The target was acetolactate synthase from Marivivens, possibly a single domain of it: MPSGLSVTLHEVIAEEGLTRFRFIAPAIADLDYADVSADIATLCETVAIPSLDEGVEQVVISLSAEIVPFGETAPEITQFFDPFVIEDGRCMWEPF

The starting binder was a nanobody, numbered sequentially along its chain: DVQLVESGGGLVQPGGSLRLSCAASGDKVPMNFAGWYRQAPGKQRELVATIFWGGGTRYADSVKGRFTISRDNAKNTVYLQMNSLRPEDTAVYYCNADIRDSHRSAYEYWGQGTLVTVSS

Predicted complex (target, then binder):
């Protein structure tokens, strides 16, 4: 990873037109988004893009310090997310 | 603490309309990425619609042309306009949002759900 962060893919949730790639990275508990934003983009290009089903238009890459079951709110656990739009086989970050 | 609160559910006849709202309570923290999911009895939760901060939207094929997701940033609220409702739209509808503070820390939040029943 660009930051040297160790990450483990924990779960892939394939939904209609959207696939979520959920990673565990315990070290992020002490980090800010700026420390890992490049890592998130790298995971989209290197892990998500090769794994996508046909027709997927959106990807969400998430990092969590600990496992958080999908559908649960855990504000005490450090998490970072970035959504991407898939264009021409590339991850295009959506600004906000 | 931030909470997501859904409202607007109810009983409606086939062909009817409902508007769901999802508001973030607590501090004024914008919803960067938001979506609506639904879960019918005995089924897994499924994605219905998503909206990005910049206004980009996506819909499940089963609701395209009937449902519209929108947002009001001043109220920190996301809406789901549901038209031409069918019995198969009956479900508990959940709001999901990525809520960030001023330093771009992000937290995935889920509401408690609002029931929509479409029945003749």
């Amino acid at each position: 990873m660009p930051s040297g962060l160790s990450v483990t893919l924990h779960e892939v949730i394939a939904e209609e037109g959207l696939t979520r790639f959920r990673f565990i990275a315990p070290a992020i508990a002490d980090l800010d988004y700026a420390d890992v934003s490049a890592d998130i983009a790298t995971l989209c290009e290197t892990v998500a893009i090769p794994s996508l089903d046909e027709g997927v238009e959106q990807v969400v890459i998430s990092l969590s310090a600990e496992i958080v079951p999908f559908g649960e709110t855990a504000p005490e656990i450090t998490q970072f997310f970035d959504p991407f739009v898939i264009e021409d086989g590339r991850c295009m970050w959506e600004p906000f | 603490d931030v909470q997501l609160v859904e409202s607007g559910g109810g009983l409606v006849q086939p062909g009817g309309s409902l508007r769901l709202s999802c508001a973030a309570s607590g501090d004024k923290v914008p919803m960067n990425f938001a979506g609506w999911y639904r879960q019918a009895p005995g089924k897994q939760r499924e994605l219905v619609a998503t909206i990005f901060w910049g206004g980009g939207t996506r819909y499940a094929d089963s609701v395209k042309g009937r449902f519209t997701i929108s947002r009001d940033n001043a109220k920190n609220t996301v809406y789901l306009q549901m038209n031409s409702l069918r019995p198969e739209d009956t479900a508990v509808y959940y709001c999901n949002a990525d809520i960030r503070d001023s330093h771009r820390s992000a937290y995935e939040y889920w509401g408690q759900g609002t029931l929509v029943t479409v029945s003749s």

The site spanned target strands bearing E15, R20, Q58, F81 and P83, and loops bearing F70, T73 and F96. The binder met it with all three CDR loops and part of its framework. Every structure, and every gain, loss or tie below, was computed rather than measured.

## Mutant 1

The binder bearing F to L at position 52, D to I at 98 and A to Q at 106 was predicted to engage the target more tightly, and became the working design. In CDR3, I98 added target P83 to its F81 contact, while Q106 formed hydrogen bonds with target F81 and D82. These gains may have outweighed the packing lost by the smaller L52 in CDR2.

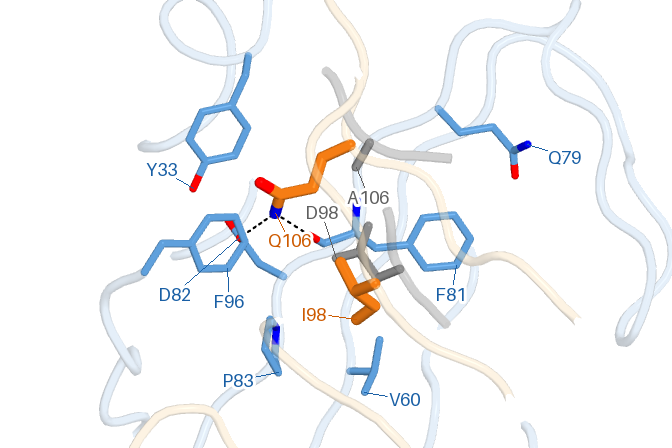
Binder changes A to Q at 106 and D to I at 98 near target F81, D82 and P83, with old side chains gray, new ones orange and target residues blue. Throughout, dashed lines are the polar contacts of just the one model drawn; the discussion ignores those that don't recur across predictions.

## Mutant 2

The variant with E to M at position 108 and Y to F at 109, both in CDR3, engaged the target less strongly than the working design in the model. Packing on target F81 and T73 survived, but neutral M108 lost the salt bridge to target R20, a plausible cause.

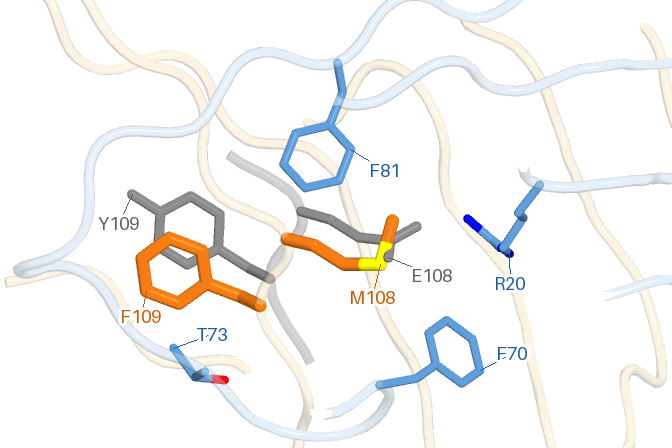
E to M at 108 and Y to F at 109, near target R20, T73 and F81.

## Mutant 3

From what the model said, R to A at position 58, I to L at 98 and R to G at 104 together had little effect on binding, and were not kept. L98 covered target F81 and P83 as isoleucine had. A58 lost the salt bridge to target E57, suggesting that this pairing was dispensable.

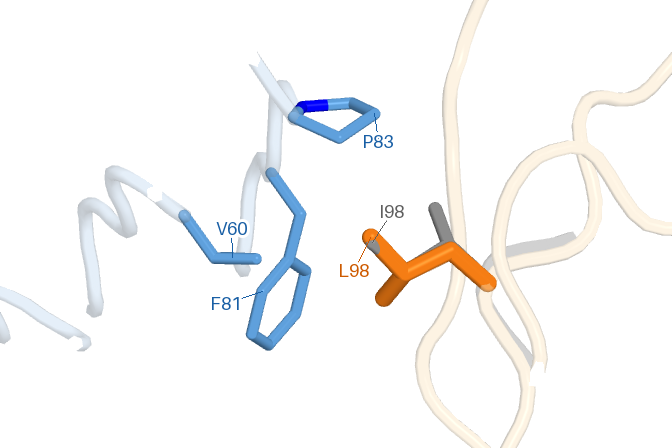
I to L at 98, near target V60, F81 and P83.

## Mutant 4

There was reason to expect that S to Y at position 105 and E to F at 108 weakened binding. No reliable pose emerged, so the new contacts were unknown, though phenylalanine could not have replaced the charge paired with target R20.

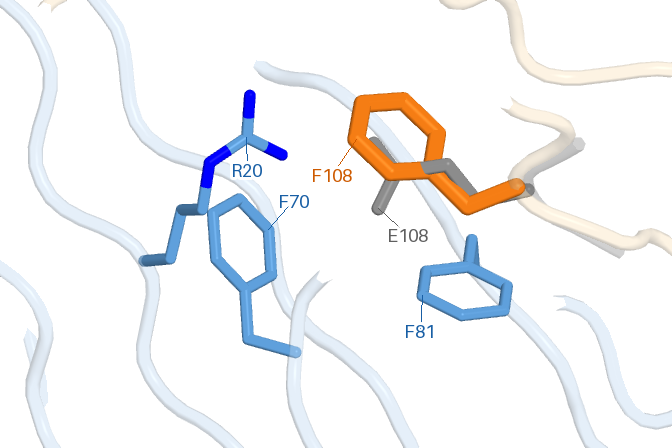
E to F at 108, near target R20, F70 and F81.

## Mutant 5

Against the working design, W to Y at position 53 and R to V at 58 were predicted to give a better binder, and both CDR2 changes were kept. Y53 preserved the contact with target F96. V58 traded the salt bridge to target E57 for packing against G17 and Q58, perhaps a better fit for a compact side chain.

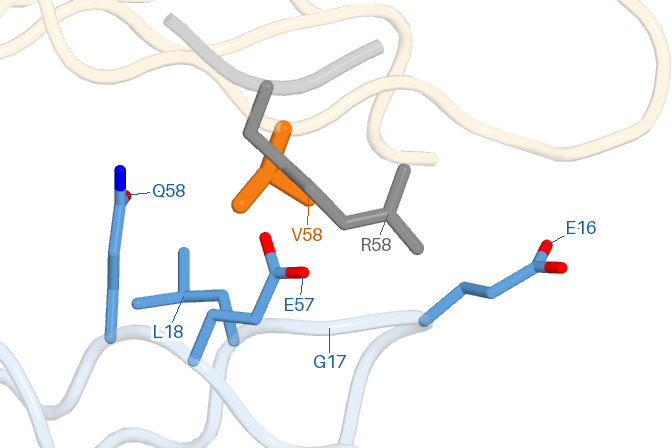
R to V at 58, near target G17, E57 and Q58.

## Mutant 6

The binder bearing F to T at position 33, N to I at 96 and Y to F at 107 was predicted to engage the target less tightly. In CDR1, the small T33 no longer reached hydrophobic target residues L18 and V60. F107 packed more widely but, lacking a hydroxyl, lost hydrogen bonds to the target backbone at P75 and I77. I96 remained marginal to the interface.

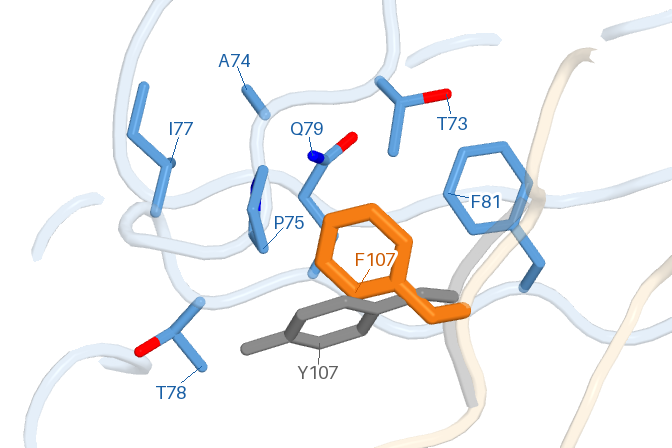
Y to F at 107, near target P75, I77 and Q79.

## Mutant 7

The variant with I to Y at position 98 and Y to H at 109 bound less strongly in the model. Y98 gained a hydrogen bond to target R20, but H109 largely left target T73, and binder Q106 lost bonds to target F81 and D82. The bulkier Y98 may have displaced its loop.

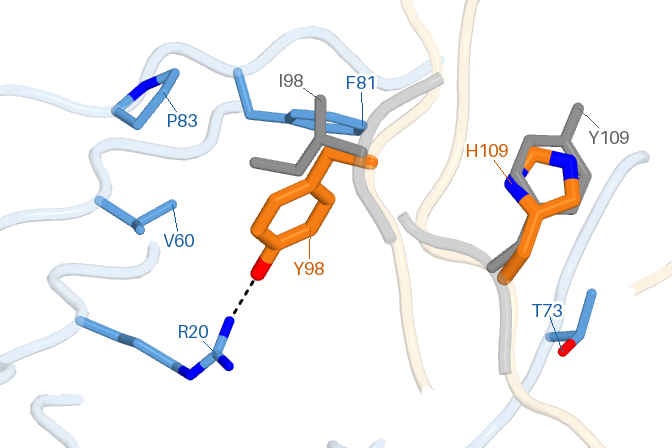
I to Y at 98 and Y to H at 109, near target R20, T73 and F81.

## Mutant 8

According to the model, P to I at position 30, G to R at 54, G to S at 56 and Y to G at 107 likely enhanced binding, and all were kept. I30 reached target F96, R54 lay against target P95, and S56 hydrogen-bonded to target Q58. G107 surrendered the tyrosine's contacts, so these were evidently not essential in this combination.

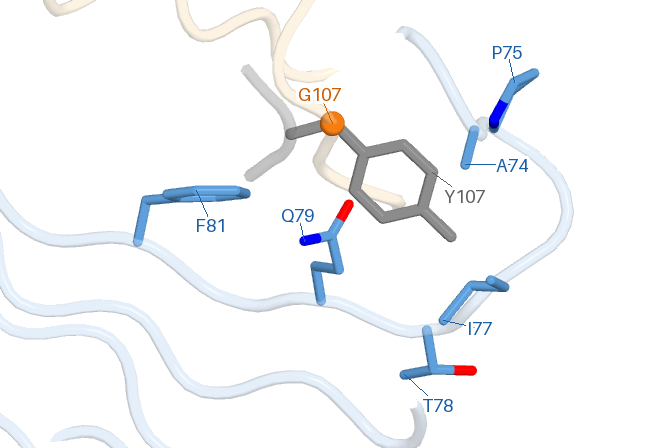
Y to G at 107, near target P75, I77 and Q79.

## Mutant 9

S to G at position 56 with T to I at 57 was expected to weaken binding. G56 retained the backbone hydrogen bond to target Q58 but lost the side-chain one. Binder position 57 scarcely met the target with either residue, making the missing serine hydroxyl the likelier cause.

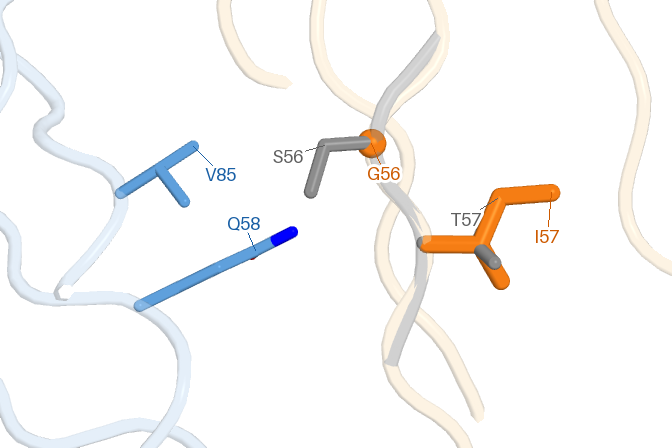
S to G at 56 and T to I at 57, near target Q58 and V85.

## Mutant 10

N to V at position 32 and E to D at 108 were predicted to yield a better binder, and both were carried forward. V32 offered a nonpolar surface to target F96. The shorter D108 kept the salt bridge to target R20 but lost that to R22. The contacts did not clearly explain the gain.

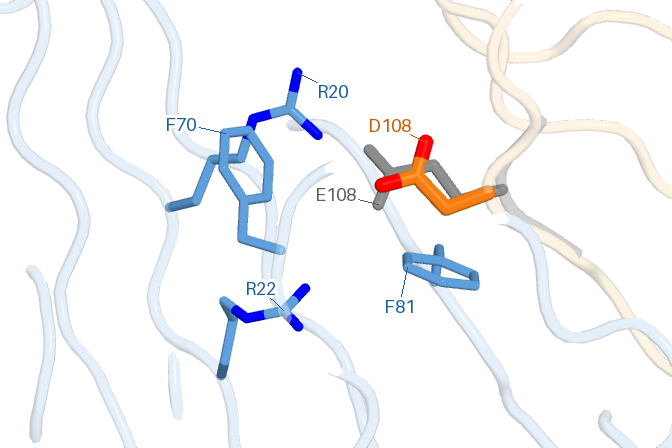
E to D at 108, near target R20, R22 and F81.

## Mutant 11

The binder bearing V to F at position 32 and Q to W at 106 was predicted to engage the target less tightly. Both rings found packing around target P83, but the pose shifted, and hydrogen bonds from binder positions 106 and 50 to target F81 and Q58, respectively, disappeared. The added bulk probably did not fit the original arrangement.

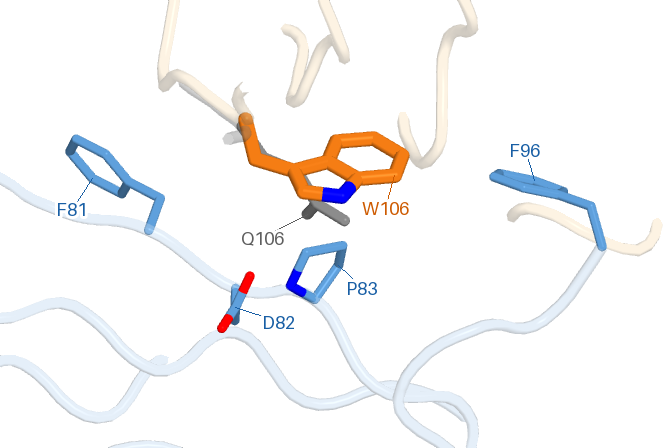
Q to W at 106, near target F81, P83 and F96, with the old binder laid onto the new pose.

## Mutant 12

The variant with V to T at position 32 and I to T at 98 engaged the target less strongly in the model. The threonines still touched target F96 and F81, but brought polar hydroxyls to aromatic surfaces, probably a poorer match. Binder D108 also lost its salt bridge to target R20.

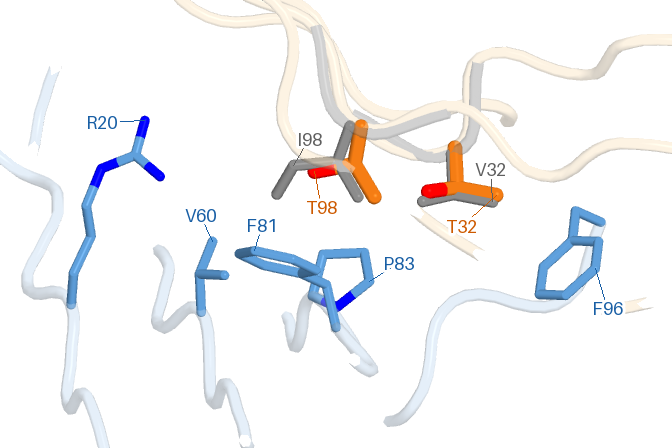
V to T at 32 and I to T at 98, near target F81 and F96.

## Mutant 13

From what the model said, R to L at position 54 and V to R at 58 likely diminished binding. L54 could not hydrogen-bond to the backbone of target P95. R58 restored the salt bridge to target E57 but lost the packing on G17, and neighboring CDR2 contacts with target Q58 thinned.

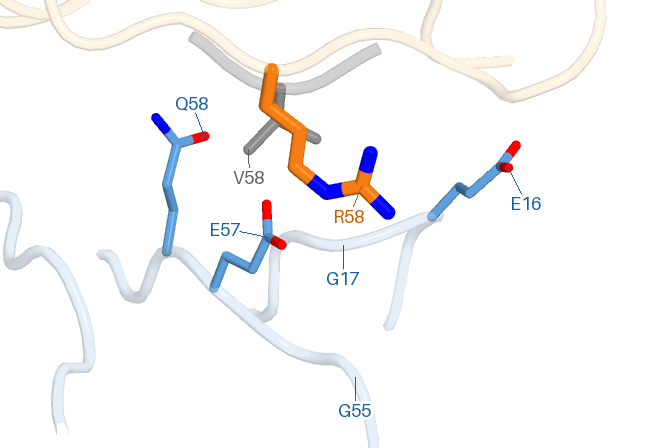
V to R at 58, near target G17, E57 and Q58.

## Mutant 14

There was reason to expect that R to K at position 100 and R to G at 104 strengthened binding, and both were adopted. K100 kept the packing on target F96 and added a hydrogen bond to the F81 backbone and a salt bridge to D82. This plausibly outweighed the salt bridge to target D32 lost at position 104.

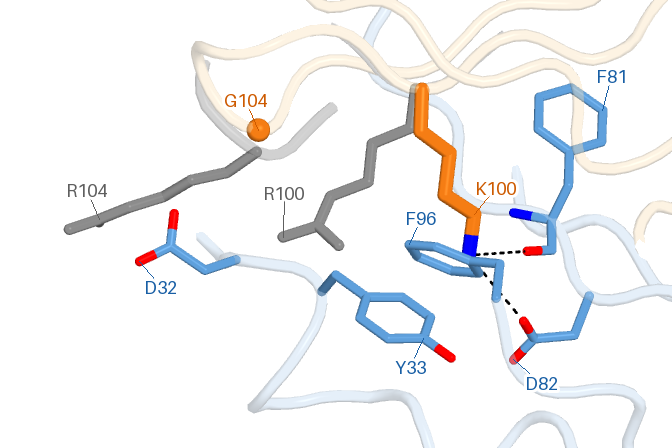
R to K at 100 and R to G at 104, near target D32, F81 and D82.

## Mutant 15

F to Y at position 33 and V to L at 58 were predicted to leave a far poorer binder. Y33 added a hydrogen bond to target R20 and L58 reached target L18, yet binder S56 lost its bonds to target Q58, and binder I30 left target F96. Either larger side chain may have crowded the interface.

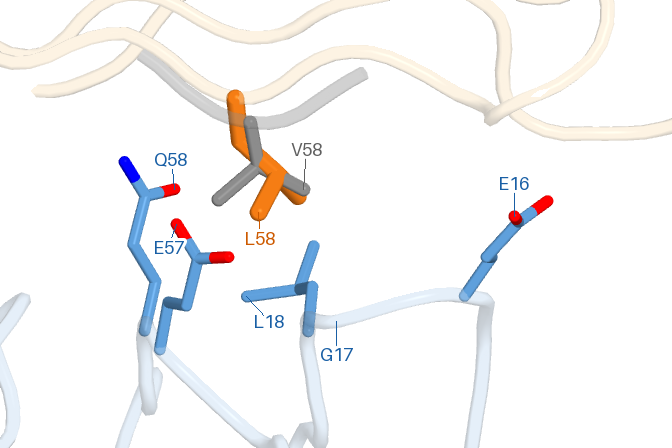
V to L at 58, near target G17, L18 and Q58.

## Mutant 16

The binder bearing L to F at position 52, N to E at 96 and Y to Q at 109 was predicted to engage the target less tightly. F52 extended its packing to target F84 and V85, and E96 formed a salt bridge to target R20. However, Q109 withdrew from target T73 and framework Y37 lost target E15, losses that may have dominated.

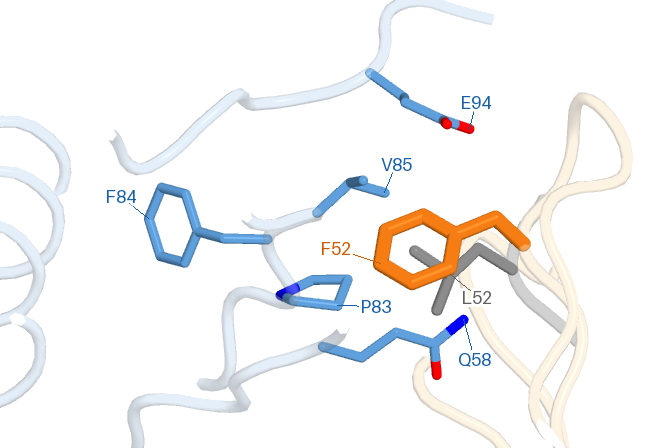
L to F at 52, near target P83, F84 and V85.

## Mutant 17

The variant with I to N at position 30 and Y to Q at 53 bound about as strongly as the working design in the model, and was not kept. N30 lost target F96, while Q53 still lay against it. New contacts between binder R54 and target E94 may have compensated.

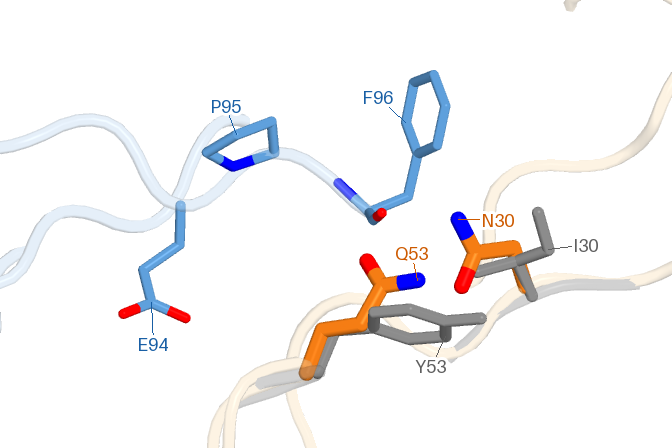
Y to Q at 53 and I to N at 30, near target E94, P95 and F96.

## The final design and its interface

The best design was mutant 14, which was predicted to bind far better than the start, with a confidently modelled interface: DVQLVESGGGLVQPGGSLRLSCAASGDKVIMVFAGWYRQAPGKQRELVATILYRGSTVYADSVKGRFTISRDNAKNTVYLQMNSLRPEDTAVYYCNAIIKDSHGSQGDYWGQGTLVTVSS

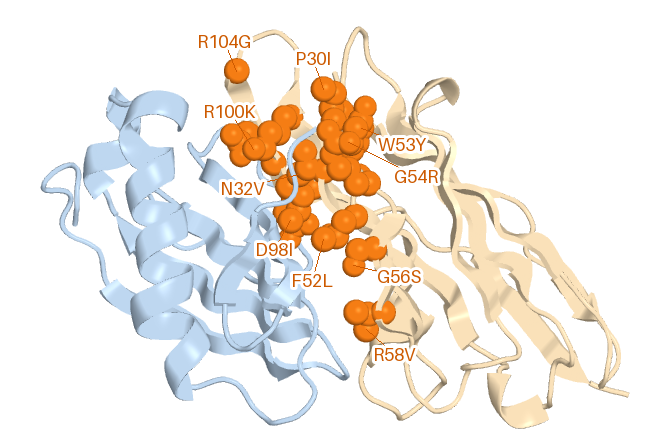
The final complex, with the target pale blue, the binder pale orange and side chains that differ from the start as orange spheres.

Because changes came in groups, the role of each remained an inference. The predictions favored moderately sized hydrophobic binder residues: V32 against target F96, L52 against P83, V58 against G17 and Q58, and I98 against F81, with the aromatic F33 over L18 and V60. They also favored precise polar partners: an acid at 108 for target R20, S56 for target Q58, and K100 and Q106 for the target strand at F81 and D82. Binder Y37, Y109 and W110 held the region around target E15, F70 and T73, whereas positions 104 and 107 tolerated glycine.

The predictions argued against removing the charge at 108, replacing F33 or Y109, placing threonines at 32 and 98, or adding bulk at 32, 58, 98 and 106. An extra contact was seldom favored when it came at the cost of established hydrogen bonds nearby.